Designing an antibody Fv against a cystatin-A2-like protein from Comatulida

Target sequence: MAADIQTAEASMMMCTLTNTQESNNEIQSMMNEVRCKAEQAVGRSFTHYEATQFATQLVNGVNYFVKVRTEENNYIHMKIHKVFGGDVTFTCLVDNKAKSDEILYF

Starting Fv, numbered sequentially along each chain: VH: QVQLKESGPGLVAPSQSLSITCTVSGFSLTSNIVHWVRQPPGKGLEWLGVIFSNDYADYNSALMSRVSISKDNSKSQVFLKMKSLQTDDTAMYYCARIYTGSDGVLLGMDYWGQGTSVTVSS VL: QAVVTQESALTTSPGETVTLTCRSSTGAVANAYYANWVQEKPDHLFTGLIGGNSIRLPGVPARFSGSLIGDKAALTITGAQTEDEAIYFCALVDIYRYVFGGGTKLTVL

Backbone model:
Amino acid sequence: MAADIQTAEASMMMCTLTNTQESNNEIQSMMNEVRCKAEQAVGRSFTHYEATQFATQLVNGVNYFVKVRTEENNYIHMKIHKVFGGDVTFTCLVDNKAKSDEILYF
Amino acid sequence: QVQLKESGPGLVAPSQSLSITCTVSGFSLTSNIVHWVRQPPGKGLEWLGVIFSNDYADYNSALMSRVSISKDNSKSQVFLKMKSLQTDDTAMYYCARIYTGSDGVLLGMDYWGQGTSVTVSS
Amino acid sequence: QAVVTQESALTTSPGETVTLTCRSSTGAVANAYYANWVQEKPDHLFTGLIGGNSIRLPGVPARFSGSLIGDKAALTITGAQTEDEAIYFCALVDIYRYVFGGGTKLTVL
Repeated sequence: MAADIQTAEASMMMCTLTNTQESNNEIQSMMNEVRCKAEQAVGRSFTHYEATQFATQLVNGVNYFVKVRTEENNYIHMKIHKVFGGDVTFTCLVDNKAKSDEILYF
Repeated sequence: QVQLKESGPGLVAPSQSLSITCTVSGFSLTSNIVHWVRQPPGKGLEWLGVIFSNDYADYNSALMSRVSISKDNSKSQVFLKMKSLQTDDTAMYYCARIYTGSDGVLLGMDYWGQGTSVTVSS
Repeated sequence: QAVVTQESALTTSPGETVTLTCRSSTGAVANAYYANWVQEKPDHLFTGLIGGNSIRLPGVPARFSGSLIGDKAALTITGAQTEDEAIYFCALVDIYRYVFGGGTKLTVL
């Protein structure tokens, strides 16, 4: 688990995220495009791969912070980027999250 | 020093086309985003569209059949074109830059041009 | 497209705290939008104040603050000054698509 957000900069960046929203088919479709890179980053294959919740951040494109269930009782938080008029790319992830863990800026 | 300046035709006849140029200085169009907004006389603001640094553009859905936005990065110019003008297209037309904060976050329109007046009349 | 609604006019006095509000016809602002605030002074002088609901843009005085209150976005001027007399536009931003409110005329007497 990454350290809790404790800096003034990290707290300000949290304000740039939308409220957490429930996932949908569009979110799941984007996450499917980057599944292989997420599995490579954690060094394992996922038994599940369900986006459950997300938040967004407007950059040059959109950053998505997505809570993904990867096992019956394990989640990851994934950061991906979608270029307007272009592709989805994998940025990074935080492994070993619980269902109740809040989506935070990372 | 960041500046934006609109230049347009002033007077346009109905059914004709409008071209407005936004000339920018103090920042690069290859790393910045520009929006177009208009204000009819005595009324509020209406968003027209945006052009991103990678040339992707998008528009107000009510106007998208009549509006296009393009740019020339080397000339520091952004172009607004509208076709099939009518009298209710009479307005002040503005370009505005998006402030980019920490970590590339797009926050809001910090610098606006002075505006250019367009009157649509026979 | 959502309709964005603001008070048409408000009056305050120097030194007072005043709050302008902004609501969407389609539901709570926080669920779908970022709020932005823009100031218009005479001769069409437009200046951005707040983006991302609550973040002051560079050069904006600290007396201006943005927030989400209930279903609405709010601009609060803490200790209003006579030069704050202006028209204030809210914009609700769906990703990058702006929808402006009708503007609030603030009078400072």

All structures and binding effects described here come from prediction rather than measurement.

Trial 1. Heavy-chain L106I with light-chain I95R leaves predicted stability about the same. Like leucine, heavy-chain Ile106 in CDR-H3 packs against target Leu58 and Val59 and forms a backbone-to-backbone hydrogen bond with Leu58. In CDR-L3, arginine takes over isoleucine's contact with target Phe84, while light-chain Tyr34 loses its packing on target Thr18. The starting design remains the incumbent, the best design so far and the basis for the next trial.

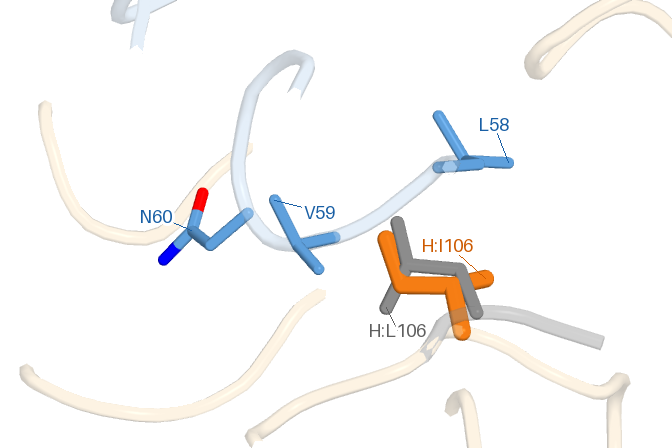
Heavy-chain L106I beside target Leu58, Val59 and Asn60, with the old side chain gray, the new one orange and target residues blue. Only one of the repeated predictions is pictured each time, with dashes for its possible hydrogen bonds; the discussion ignores those that don't recur across predictions.

Trial 2. Heavy-chain F52W/S102D with light-chain N31G is predicted to stabilize the complex and becomes the incumbent. Heavy-chain residue 52 in CDR-H2 still meets target Phe84, now with a larger ring, whereas the other two positions only graze the target before and after. Light-chain Tyr96 gains contact with target Leu58, and light-chain Ile95 loses Phe84. The broader aromatic surface is a plausible cause, but this trial isolates no substitution.

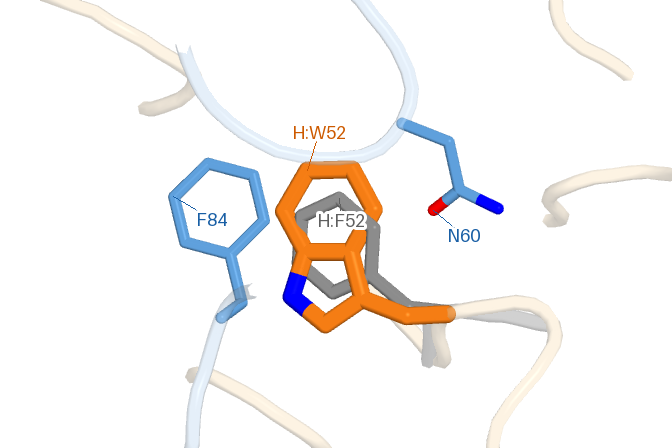
Heavy-chain F52W with target Asn60 and Phe84.

Trial 3. With heavy-chain G104Y/L106F and light-chain G31E, the modelled interface deteriorates, and the incumbent stays. Heavy-chain Phe106 keeps leucine's contacts and also reaches target Asn60, which heavy-chain Ile33 stops packing against. The other substituted positions remain marginal. New contacts from heavy-chain Trp52 to target Leu58 and from the light-chain Ala30 backbone to target Asn19 evidently do not compensate.

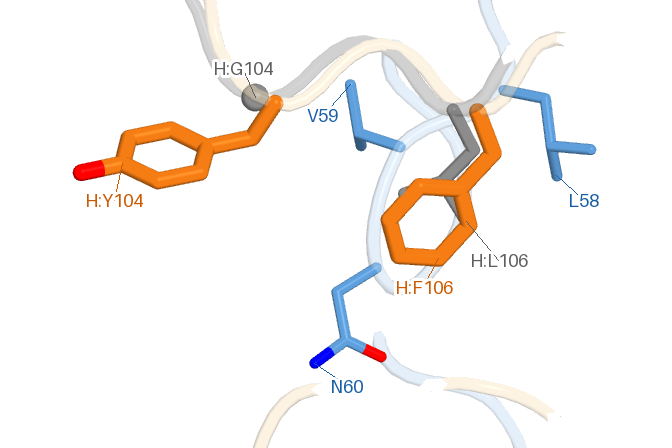
Heavy-chain G104Y/L106F near target Leu58, Val59 and Asn60.

Trial 4. Light-chain S54N/Y96V is predicted to destabilize the complex and is dropped. Asn54 in CDR-L2 reaches target Cys15, where serine had no steady contact. Valine at light-chain 96 retains target Phe84 but loses tyrosine's packing against Leu58. That loss may outweigh the gain, although the two effects cannot be separated.

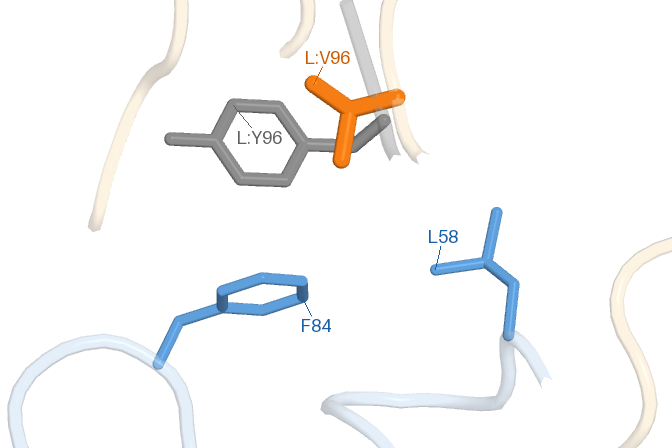
Light-chain Y96V with target Leu58 and Phe84.

Trial 5. Light-chain Y34K improves the modelled interface and is carried forward. This CDR-L1 tyrosine packed against target Thr16 and hydrogen-bonded to the backbone of Thr16 and Thr56. Lysine bonds instead to the backbone of target Cys15 and Leu17, perhaps because its flexible chain brings a charged donor within easy reach of carbonyl oxygens. The gain comes despite heavy-chain Ile33 losing contact with target Asn60.

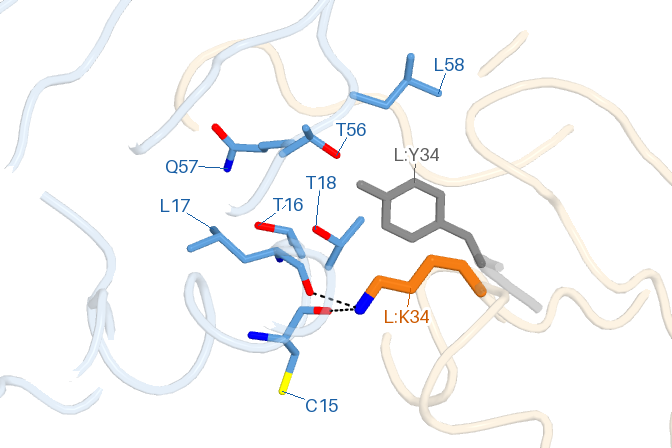
Light-chain Y34K with target Cys15 to Thr18 and Thr56 to Leu58.

Trial 6. The reversion heavy-chain W52F is predicted to destabilize the complex, so tryptophan stays. Both rings rest against target Phe84, so no change of partner explains the result. This single substitution does show that the model prefers tryptophan here, plausibly because indole offers more packing surface.

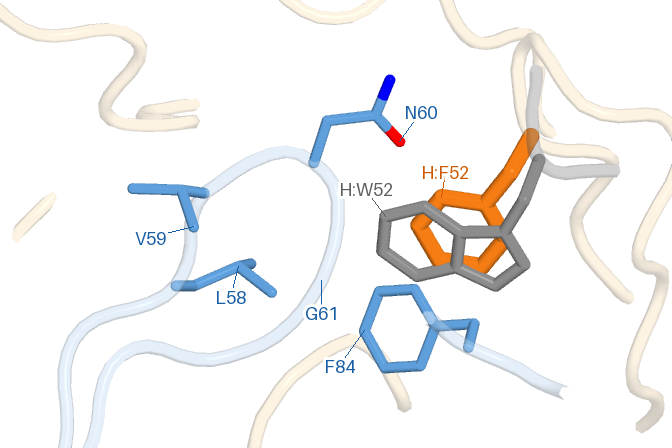
Heavy-chain W52F beside target Phe84 and Leu58 to Gly61.

Trial 7. With heavy-chain G104P, the modelled interface deteriorates sharply, and glycine is retained. Glycine only brushes target Leu58, Val59 and Asn60. Proline packs against target Leu58 and Val62, but the antibody now docks differently. Its ring may forbid a backbone shape that CDR-H3 needs for the original arrangement.

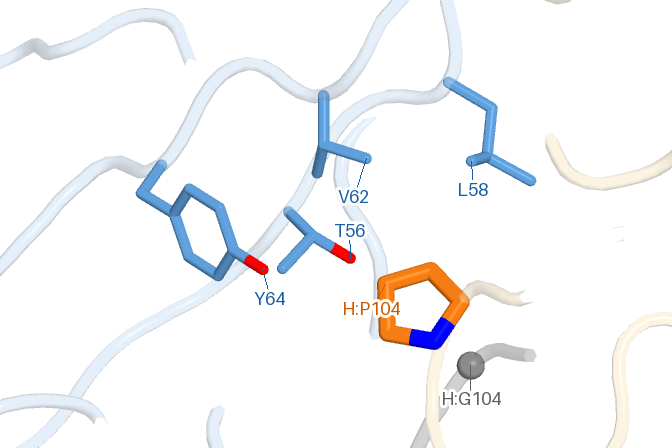
Heavy-chain G104P, with the old binder laid onto the new pose, near target Thr56, Leu58, Val62 and Tyr64.

Trial 8. Heavy-chain W52L with light-chain K34I is predicted to destabilize the complex and is discarded. Leucine still meets target Phe84, though without an aromatic face. Isoleucine packs against target Thr18 but cannot supply lysine's hydrogen bonds to Cys15 and Leu17. Either substitution could be responsible, and a new contact between light-chain Ile95 and target Val62 does not rescue the pair.

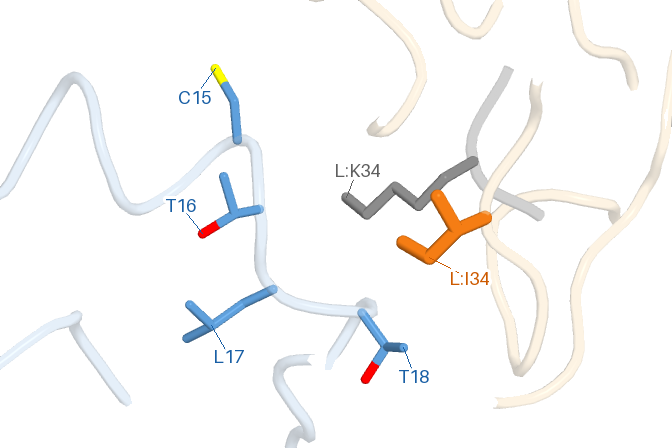
Light-chain K34I beside target Cys15 to Thr18.

Trial 9. Heavy-chain D103G/L107I makes little difference to predicted stability, and the incumbent stands. Glycine gives up aspartate's packing on target Met13 and its hydrogen bond to target Tyr105, while heavy-chain residue 107 loses a glancing contact with target Thr16. The aspartate's bond may be worth little, as often happens when water can satisfy the same groups.

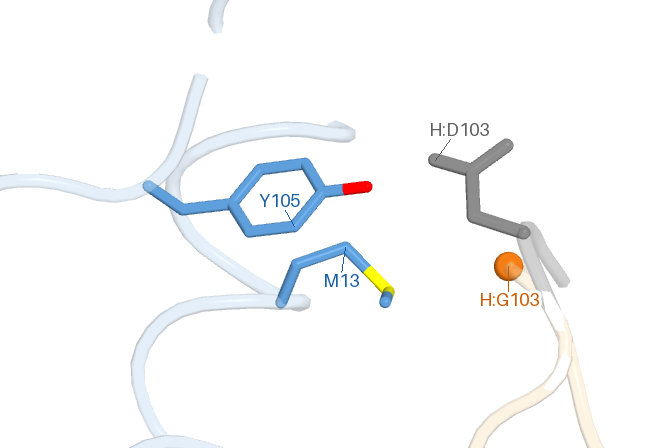
Heavy-chain D103G with target Met13 and Tyr105.

Trial 10. Light-chain G31L/I55L leaves the modelled interface about as good as before and is not adopted. Residue 31 skims target Asn19 either way, and residue 55 adds target Cys15 to its faint contacts with Met12 and Thr16. These hydrophobic side chains probably bury too little surface to matter.

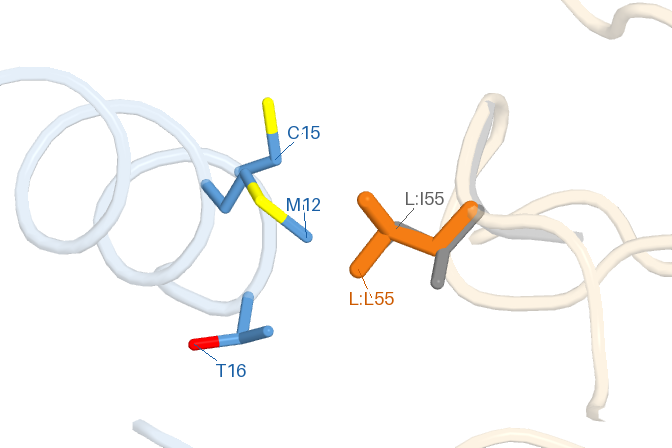
Light-chain I55L near target Met12, Cys15 and Thr16.

Trial 11. Heavy-chain D103Y with light-chain Y96F is predicted to be roughly neutral, so neither is kept. Heavy-chain Tyr103 still packs on target Met13, but trades the hydrogen bond to Tyr105 for bonding and packing with target Glu9. Light-chain Phe96 preserves contact with target Leu58 and Phe84, suggesting that the hydroxyl is dispensable. Light-chain Ile95 also picks up target Val62.

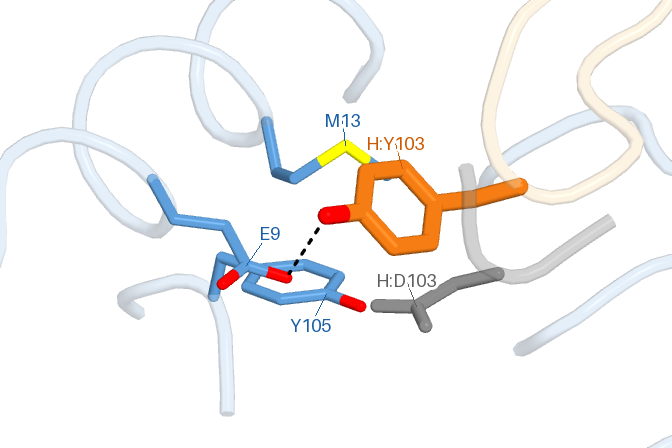
Heavy-chain D103Y with target Glu9, Met13 and Tyr105.

Trial 12. Heavy-chain L106F, now alone, is predicted to destabilize the complex, and leucine stays. The backbone bond to target Leu58 and the packing on Leu58 and Val59 persist, with Asn60 added. The contacts do not explain the penalty, though a rigid ring may fit this spot less comfortably. The same substitution may have contributed to the decline in trial 3.

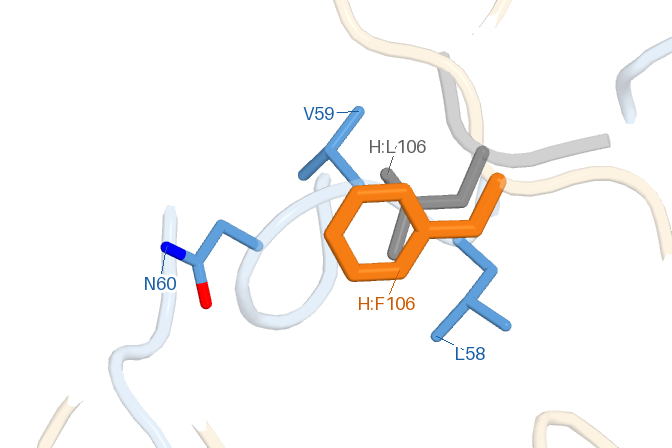
Heavy-chain L106F against target Leu58, Val59 and Asn60.

Trial 13. Under heavy-chain W52I/G104Y, the modelled interface deteriorates greatly, and the pair is rejected. Ile52 still touches target Phe84, and Tyr104 engages the target as little as glycine did. Light-chain Gly31 even gains a backbone bond to target Asn19, and light-chain Ile95 regains Phe84. Lost aromatic surface and reduced loop freedom are possible causes, consistent with trials 6 and 7.

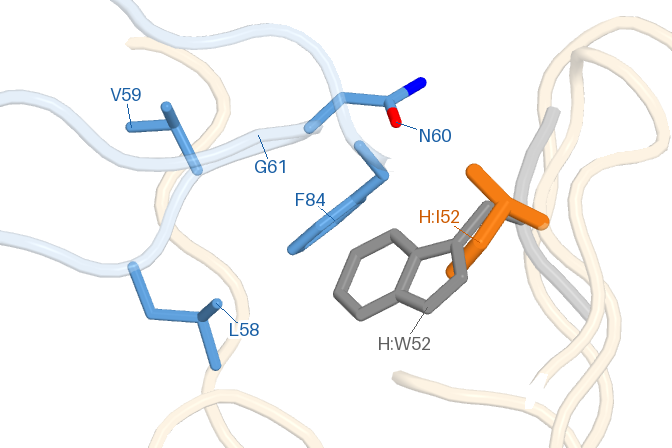
Heavy-chain W52I beside target Phe84 and Leu58 to Gly61.

Trial 14. Heavy-chain Y56G with light-chain A30G is predicted to destabilize the complex severely, leaving the incumbent in place. Removing the CDR-H2 tyrosine abolishes its packing on target Phe84 and Gly85, and nearby heavy-chain Asn54 loses its hydrogen bond to the Phe84 backbone. Light-chain residue 30 also loses its backbone bond to target Asn19. Disruption around Phe84 seems the likelier cause, but it is not tested separately.

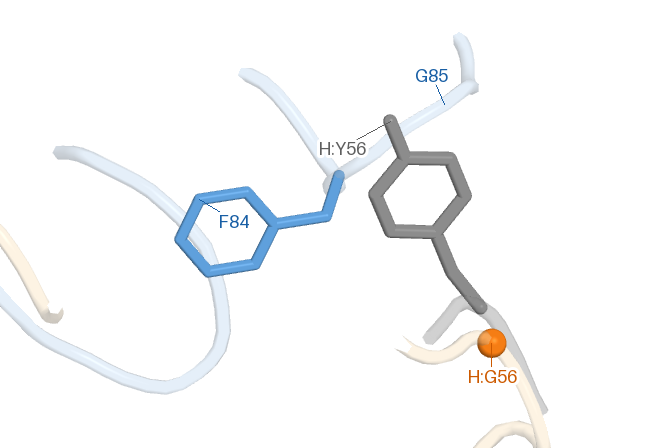
Heavy-chain Y56G with target Phe84 and Gly85.

Trial 15. Light-chain K34W/S54V yields no clear change in predicted stability and is not carried forward. Tryptophan replaces lysine's hydrogen bonds with packing along target Cys15 to Thr18, while residue 54 stays at the fringe of Cys15. Heavy-chain Ile33 regains target Asn60. Broad packing may therefore stand in for polar bonding along this stretch.

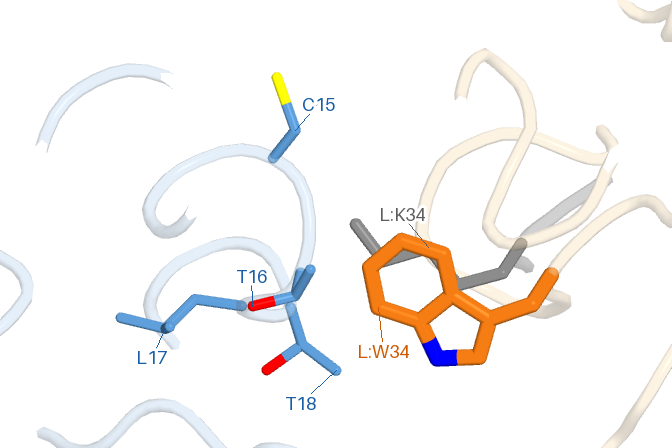
Light-chain K34W alongside target Cys15 to Thr18.

Trial 16. After light-chain A30F, the modelled interface is neither clearly better nor worse, and alanine remains. The backbone hydrogen bond to target Asn19 gives way to a slight touch. Apparently that bond is not essential, and the ring finds no useful surface.

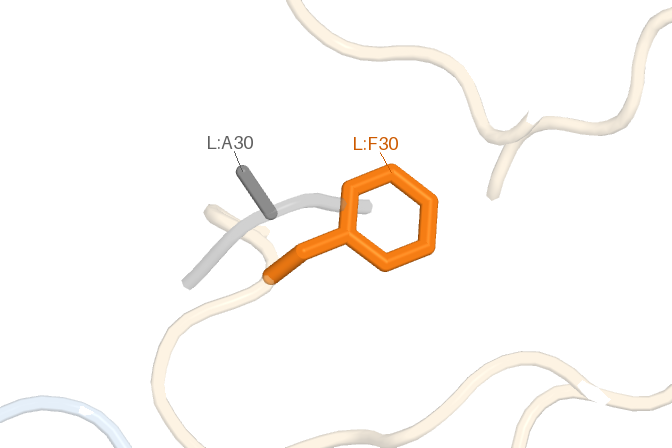
Light-chain A30F, with no target residue close enough to be drawn.

Trial 17. Light-chain I95Y/Y96G is predicted to stabilize the complex and becomes the incumbent. Where Ile95 only grazed target Leu58, tyrosine packs against the target strand residues Val62 and Tyr64. Gly96 surrenders the old ring's packing on target Leu58 and Phe84, and light-chain Gly31 gains a backbone bond with target Asn19. Glycine may give the neighbouring tyrosine room to settle, but the credit belongs to the pair.

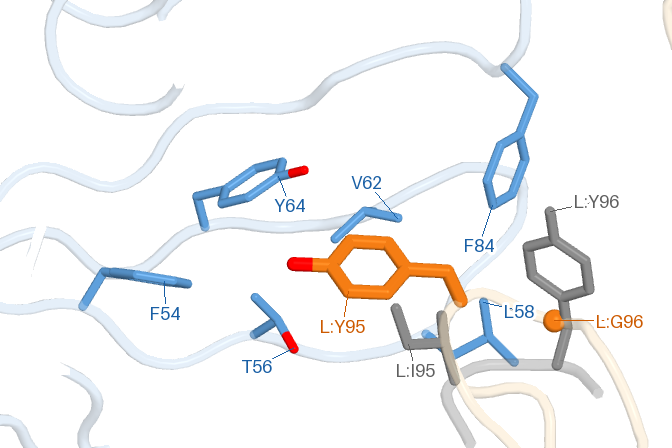
Light-chain I95Y/Y96G with target Phe54, Thr56, Leu58, Val62, Tyr64 and Phe84.

The best design overall is that of trial 17, carrying heavy-chain F52W/S102D and light-chain N31G/Y34K/I95Y/Y96G. Its modelled interface is far better than that of the starting Fv, and its structure is predicted with confidence.

Final sequence: VH: QVQLKESGPGLVAPSQSLSITCTVSGFSLTSNIVHWVRQPPGKGLEWLGVIWSNDYADYNSALMSRVSISKDNSKSQVFLKMKSLQTDDTAMYYCARIYTGDDGVLLGMDYWGQGTSVTVSS VL: QAVVTQESALTTSPGETVTLTCRSSTGAVAGAYKANWVQEKPDHLFTGLIGGNSIRLPGVPARFSGSLIGDKAALTITGAQTEDEAIYFCALVDYGRYVFGGGTKLTVL

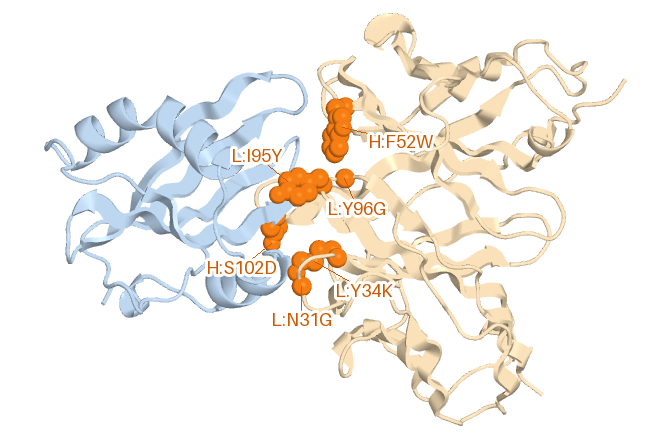
The whole final complex, with the target pale blue, the binder pale orange and side chains that differ from the start as orange spheres.

The predictions favor aromatic packing around target Phe84. Heavy-chain Trp52 and Tyr56 supply it, supported by hydrogen bonds from heavy-chain Asn54 to the Phe84 backbone and from heavy-chain Ser53 to target Asn60. At target Leu58 and Val59, they favor an aliphatic heavy-chain residue 106, leucine or perhaps isoleucine, with its backbone paired to Leu58. Beside it, heavy-chain Val105 packs on target Thr16 and Gln57, and glycine is the preferred residue at heavy-chain 104.

On the light chain, the predictions favor Lys34 bonding to the backbone of target Cys15 and Leu17, with tryptophan packing as a possible alternative. They also favor Tyr95, together with Gly96, to reach target Val62 and Tyr64. Heavy-chain 103 and 107 and light-chain 30 and 55 appear more tolerant.

The substitutions to avoid, on these predictions, are smaller residues at heavy-chain 52, proline and possibly tyrosine at 104, phenylalanine at 106, and probably removal of the ring at 56. Added contacts are a poor guide on their own, since several designs gain them while the modelled interface deteriorates.